The starting design is a nanobody modelled against a helical face of SdhE, a bacterial FAD assembly factor. Everything said here about structures and binding comes from computational prediction, not measurement. Residues are numbered sequentially along each chain, without antibody numbering.

Target: MDILRKKLLFRSSHRGTKEMDILLGTFFKDNYDLLNEKELLEFKLLLMITDKALSDWLIMGKNAPEIDNIEISKRLKEYVIKRALKN

Starting nanobody: QVQLVESGGGLVQAGGSLRLSCAASGSTSSLFIRGWYRQAPGKQRELVAVITRAGVAEYADSVEGRSTISSDNAKNTVYLQLSSLKPEDTAVYYCNAATILDFETWKRKDYWGQGTQVTVSS

Predicted complex (target, then binder):
Amino acid sequence: MDILRKKLLFRSSHRGTKEMDILLGTFFKDNYDLLNEKELLEFKLLLMITDKALSDWLIMGKNAPEIDNIEISKRLKEYVIKRALKN
Amino acid sequence: QVQLVESGGGLVQAGGSLRLSCAASGSTSSLFIRGWYRQAPGKQRELVAVITRAGVAEYADSVEGRSTISSDNAKNTVYLQLSSLKPEDTAVYYCNAATILDFETWKRKDYWGQGTQVTVSS
């Protein structure tokens, strides 16, 4: 795993709320080999958003155009529904 | 506790359409994923469609292209529009809602409605 991916894995797993640590961390861990360079930079942008804003958007379904405009956010939403269905 | 009430079932002709509704009441703010399952006589209950609070939907292959799931989070209501109905769509349709108790394990607590009969005649 290269330096950028190692740094993103750490940042996505150490955000300050347990739910966002788990969701972002596992998303990246499961997908890091599948993301091209553009998608990695988009994930970095996603990590700059506060945990409250991400939780409101991802869990509570509140509109957040600034998050939706980051294309990788669609993959995160799809990841969450697929994980919910495995049980 | 959460209660789910289905409506909109009934008898339709093949090729017709139905809109199913499921209203949730009680402790609804934690409901993360909602959807519809169905069970035909002698068969296992199967997924039809699900949607998250964030608006992402998944469909069973058997109804993809013929169904649309949508939600009104303010009304705690989920809708399933079925079109181009076939006799094999005949089943009891069950509303389902779930909370995710733990995102590490994805343990969920499910709530189920009583079901609404959909019968598609030739």
């Amino acid at each position: 795993m290269d330096i950028l991916r190692k740094k993103l894995l750490f940042r996505s797993s150490h955000r300050g709320t347990k739910e966002m640590d788990i969701l972002l961390g596992t998303f990246f861990k499961d997908n890091y080999d599948l993301l091209n360079e553009k998608e990695l930079l988009e994930f970095k942008l996603l990590l700059m958003i506060t945990d409250k804003a991400l939780s409101d958007w991802l869990i509570m379904g509140k509109n957040a155009p600034e998050i939706d405009n980051i294309e990788i956010s669609k993959r995160l939403k799809e990841y969450v529904i697929k994980r919910a269905l495995k049980n | 506790q959460v209660q789910l009430v289905e409506s909109g079932g009934g008898l339709v002709q093949a090729g017709g359409s139905l809109r199913l509704s499921c209203a949730a009441s009680g402790s609804t703010s934690s409901l993360f994923i909602r959807g519809w399952y169905r069970q035909a006589p002698g068969k296992q209950r199967e997924l039809v469609a699900v949607i998250t609070r964030a608006g992402v939907a998944e469909y069973a292959d058997s109804v993809e292209g013929r169904s649309t799931i949508s939600s009104d989070n303010a009304k705690n209501t989920v809708y399933l529009q079925l079109s181009s109905l076939k006799p094999e769509d005949t089943a009891v349709y069950y509303c389902n809602a779930a909370t995710i108790l733990d995102f590490e394990t994805w343990k969920r607590k499910d709530y189920w409605g009583q079901g609404t009969q959909v019968t598609v005649s030739s």

The nanobody's CDR1 residues F32 and I33 lie against the target's I59, V80, I81 and L85. CDR2 runs along target residues K77 to L85, with its E58 forming a salt bridge to K82. From CDR3, F103, E104 and W106 cover target residues around L23 and V80, while R108 reaches A84 and N87. Each round mutates the current lead, the best design so far, and is compared with it.

Problem: What does W106Y do in CDR3?

Solution: It is predicted to be neutral and is not kept. Tyrosine loses tryptophan's contact with target L23 but retains V80, R83, A84 and the backbone hydrogen bond to N87. The binder's E104 gains a backbone hydrogen bond to target R83. A smaller aromatic ring seems to suffice.

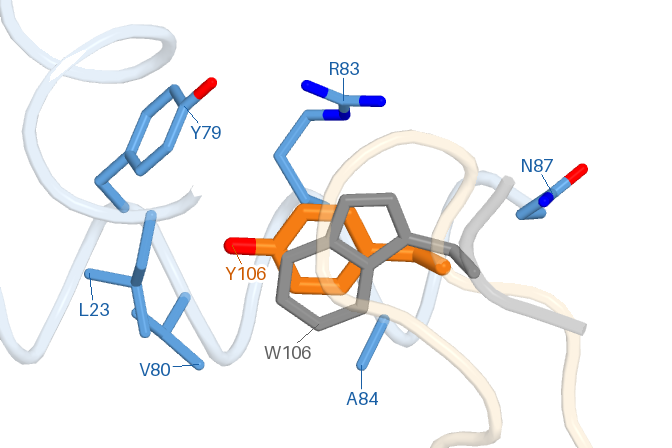
W106Y near target L23, V80, R83 and A84, with the old side chain gray, the new one orange and target residues blue. The close-ups each come from a single predicted structure, whose polar contacts are dashed; the text follows the consensus of the predictions, so the two can differ.

Problem: How does R108L fare, further along CDR3?

Solution: The mutation is predicted to destabilize the complex. Arginine donates a hydrogen bond to the backbone of target A84 and rests against N87. Leucine touches only A84, and its side chain cannot hydrogen-bond, which probably explains the loss.

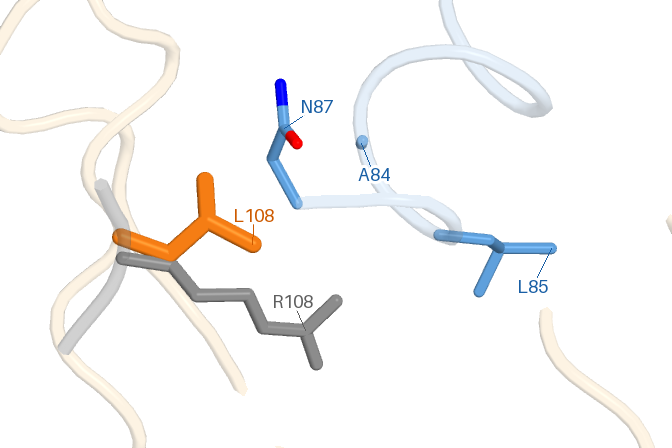
R108L beside target A84, L85 and N87.

Problem: What follows from V50L in CDR2?

Solution: The predicted effect is deleterious. Valine meets target I81 and L85, whereas leucine meets only L85, and the binder's I33 loses both. The longer side chain appears to disturb a closely fitted hydrophobic cluster.

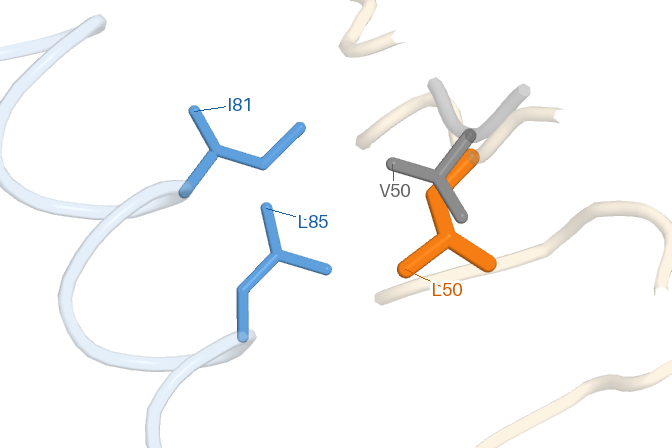
V50L with target I81 and L85.

Problem: What happens with W106D?

Solution: Aspartate is predicted to destabilize the complex. The binder can no longer be placed reliably. A short, charged side chain is probably a poor substitute for a broad ring covering target L23, V80, R83 and A84.

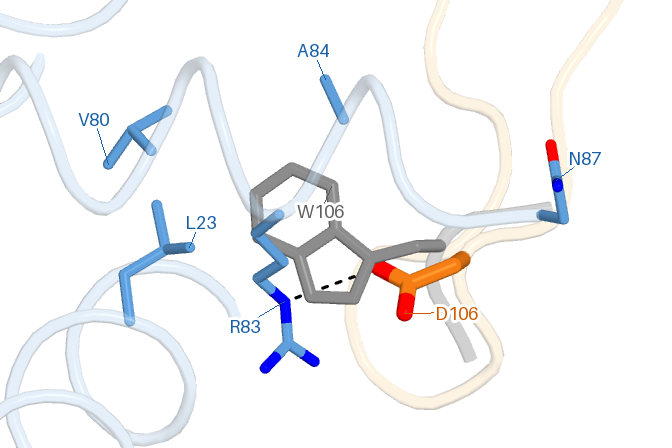
W106D among target L23, V80, R83 and A84.

Problem: And with W106H?

Solution: Histidine is predicted to be deleterious, and the binding geometry is again uncertain. It is aromatic, but smaller and more polar than tryptophan or tyrosine, so a ring alone seems insufficient for the patch around target V80.

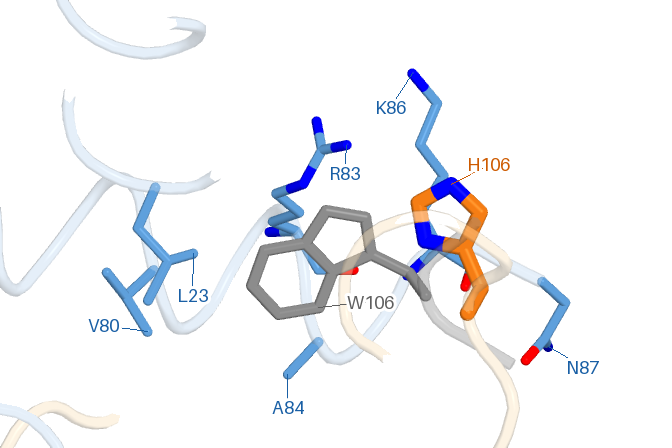
W106H near target L23, V80, R83 and A84.

Problem: What is the effect of F32R in CDR1?

Solution: It is predicted to destabilize the complex. Phenylalanine lies against target I59 and V80, while the arginine variant finds no dependable placement. Burying a charge against these nonpolar side chains is likely to be costly.

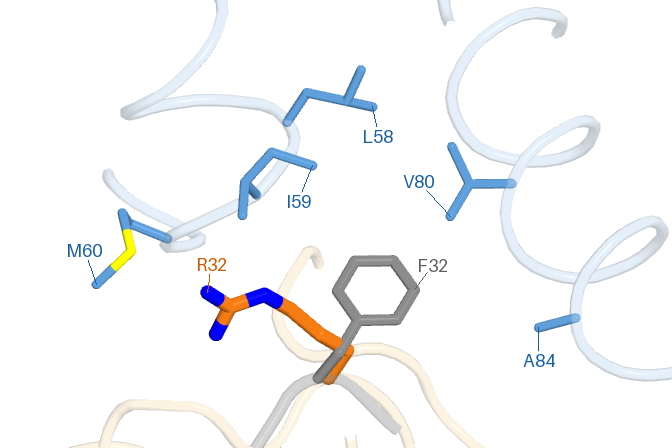
F32R facing target I59, V80 and A84.

Problem: How does R34M/R53K/A57T perform?

Solution: The combination is predicted to stabilize the complex and becomes the current lead. The binder's R53 only skims target I59, M60 and G61, whereas lysine settles against M60. Binder position 34 makes no lasting target contact, and position 57 grazes target I81, both before and after.

Elsewhere, the binder's F32 and I100 gain target A84, while I33 loses target L85 and V56 loses target E78. Better packing around M60 and A84 may help, but no single mutation can be credited.

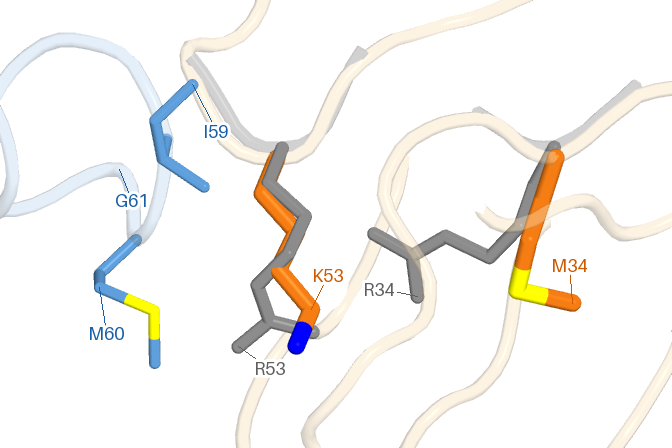
R53K and R34M, with target I59, M60 and G61.

Problem: What does F32E do to this lead?

Solution: The mutation is predicted to be strongly deleterious. Phenylalanine now touches target I59, V80 and A84, and with glutamate no convincing arrangement emerges. Together with F32R, this suggests that the site disfavors charge of either sign.

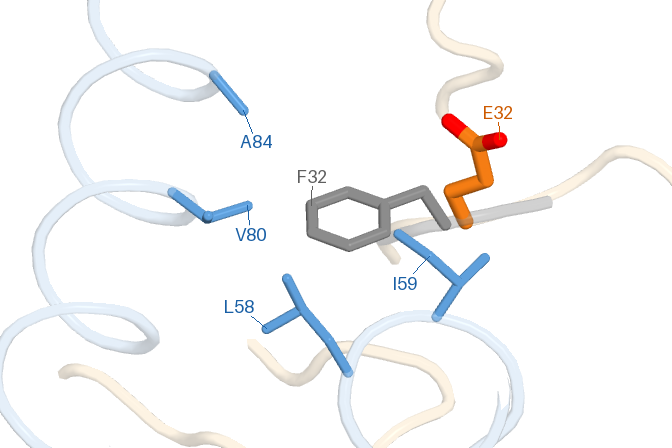
F32E facing target I59, V80 and A84.

Problem: How does the interface respond to W106E?

Solution: Glutamate is predicted to destabilize the complex severely. The binder's position becomes unclear, as with aspartate. Pairing with target R83 is conceivable, but apparently cannot replace the ring's coverage of L23, V80, R83 and A84.

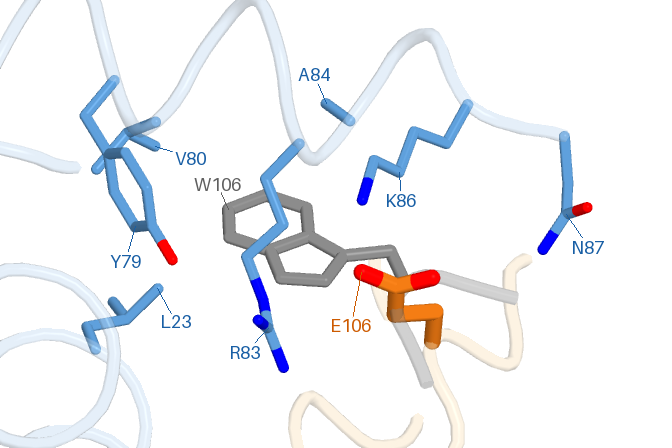
W106E among target L23, V80, R83 and A84.

Problem: What comes of E104M in CDR3?

Solution: The predicted effect is neutral, so glutamate stays. In this lead it only brushes target I22 and R83. Methionine makes fuller contact with I22, but that added nonpolar packing brings no evident benefit.

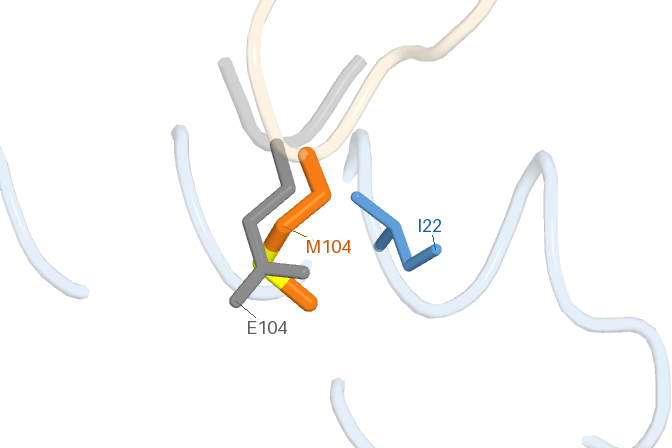
E104M next to target I22.

Problem: How does F32L compare with the current lead?

Solution: Leucine is predicted to be beneficial and is carried forward. It keeps target I59 and V80 and gives up A84, while the neighboring binder residue I33 regains target L85. The site seems to need hydrophobicity without needing a ring, and the smaller side chain may let CDR1 settle better.

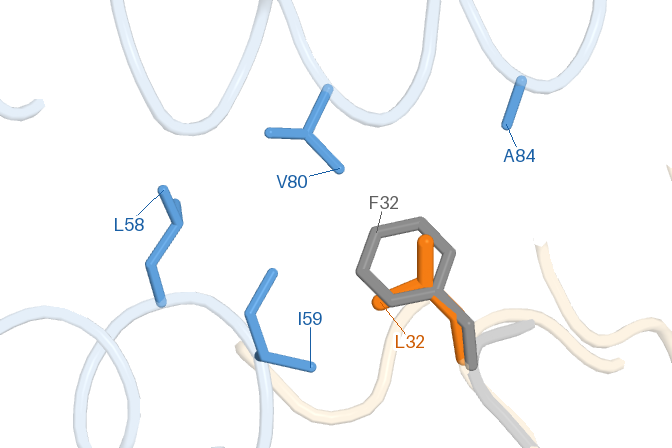
F32L with target I59, V80 and A84.

Problem: What does T99E change in CDR3?

Solution: It is predicted to be neutral and is set aside. Neither threonine nor glutamate maintains contact with the target, which probably explains why a charge is tolerated here.

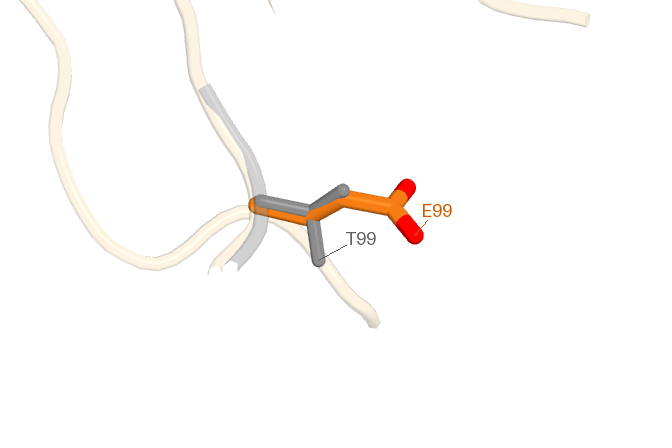
T99E, with no target residue close enough to be drawn.

Problem: What is the outcome of V56A in CDR2?

Solution: Alanine is predicted to stabilize the complex, and this variant becomes the current lead. Valine here touches target K77, E78 and I81. Alanine keeps K77 and I81, and the binder's A54 gains target L58. Removing bulk may let the loop sit closer to the helix.

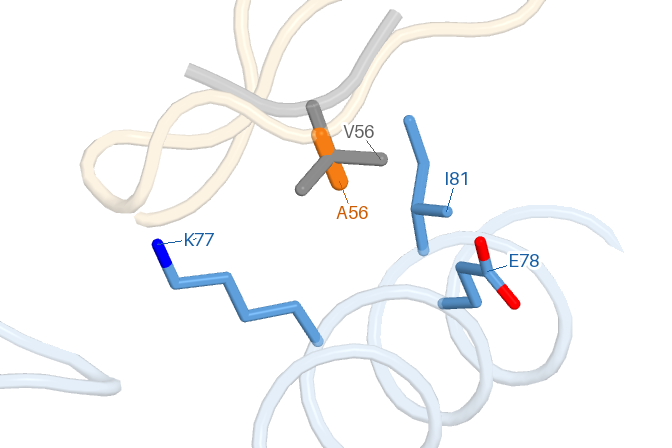
V56A alongside target K77, E78 and I81.

Problem: How does F103Y fare in CDR3?

Solution: The prediction is neutral, and phenylalanine remains. Both rings lie against target L23 and I59, and tyrosine also reaches E19. The shared ring probably does the work, with the hydroxyl merely accommodated.

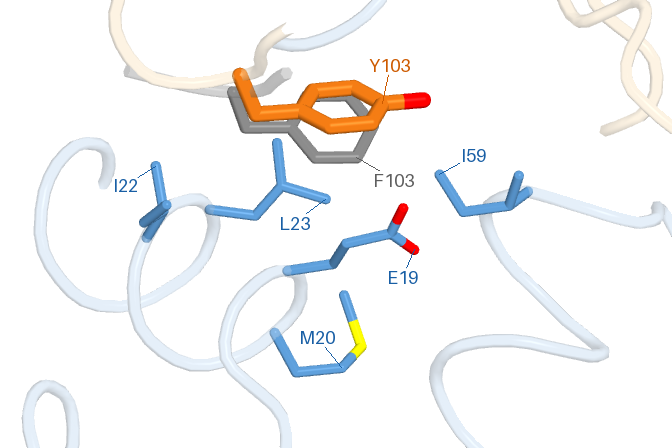
F103Y near target E19, L23 and I59.

Problem: What happens with V50W/T57W/I100N?

Solution: Together they are predicted to be strongly deleterious, and no reliable binding mode is found. In the lead, the binder's V50 contacts target I81 and L85, T57 grazes target I81, and I100 meets target A84. The tryptophans may crowd the helix, in keeping with V50L, and asparagine may suit A84 poorly, but these effects cannot be separated.

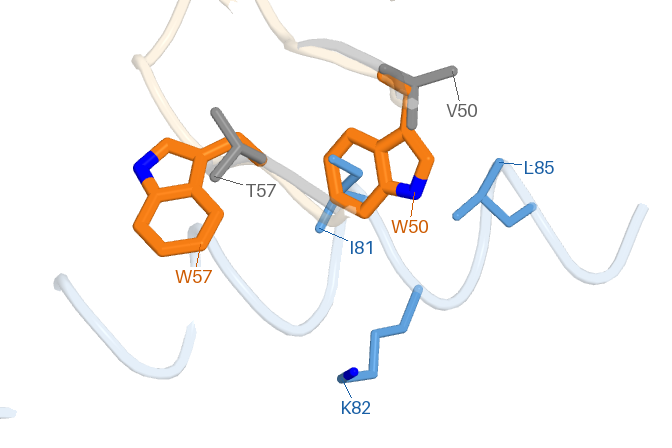
V50W and T57W laid onto the earlier design's pose, with target I81, K82 and L85.

Problem: What does L31F do in CDR1?

Solution: The mutation is predicted to be neutral and is not adopted. Either side chain has only glancing contact with target I59, suggesting a peripheral position. The binder's L47 gains target L85 and F103 gains target I22, without a clear advantage.

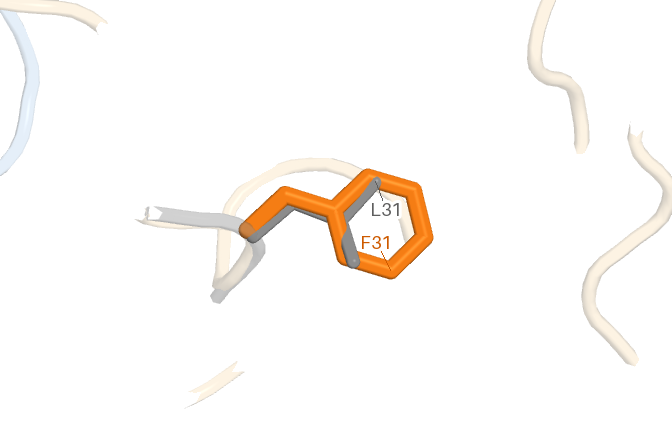
L31F, with no target residue near enough to be shown.

Problem: How does K53A/A54R/A56L play out in CDR2?

Solution: This set is predicted to destabilize the complex greatly, leaving the binder's placement unresolved. In the lead, K53 lies against target M60, A54 touches target L58 and K77 and forms a backbone hydrogen bond to K77, and A56 meets target K77 and I81. Shortening the lysine while enlarging both alanines plausibly spoils this close approach, though no mutation can be blamed individually.

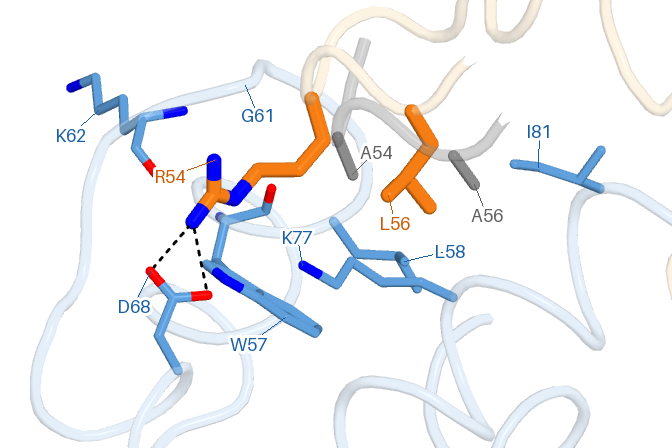
A54R and A56L near target L58, K77 and I81.

The best design overall carries F32L/R34M/R53K/V56A/A57T. It has a confidently modelled interface and is predicted to be far more favorable than the start.

Final nanobody: QVQLVESGGGLVQAGGSLRLSCAASGSTSSLLIMGWYRQAPGKQRELVAVITKAGATEYADSVEGRSTISSDNAKNTVYLQLSSLKPEDTAVYYCNAATILDFETWKRKDYWGQGTQVTVSS

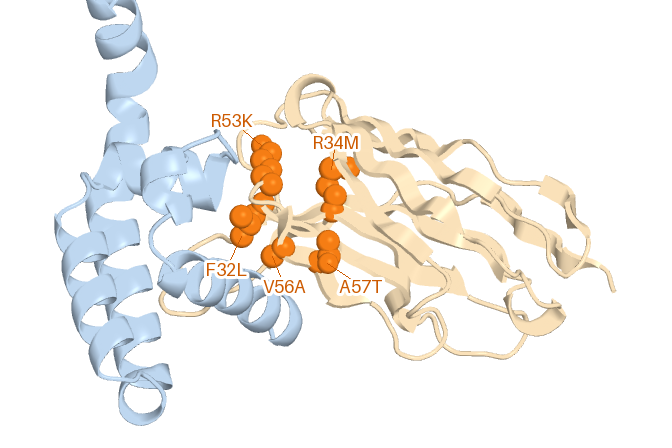
The whole final complex, with the target pale blue, the binder pale orange and side chains that differ from the start as orange spheres.

For this target, the predictions favor well-fitted hydrophobic side chains over the surface formed by L23, I59, V80, I81, A84 and L85. Binder position 32 prefers leucine to phenylalanine against target I59 and V80. Position 106 needs a large aromatic residue, tryptophan or tyrosine, and position 103 accepts phenylalanine or tyrosine.

Along the target helix bearing K77 and I81, compact binder residues are favored: valine at 50, supported by I33, and alanine at 56, with A54 close by. The binder's R108 is worth keeping for its hydrogen bond to the backbone of target A84. Its E58 salt bridge to target K82 persists, though it is never tested by mutation.

Binder positions 31, 99 and 104 tolerate the changes tried, without predicted gain. The predictions argue against charge at 32, acidic or small polar residues at 106, and extra bulk where CDR2 meets the helix.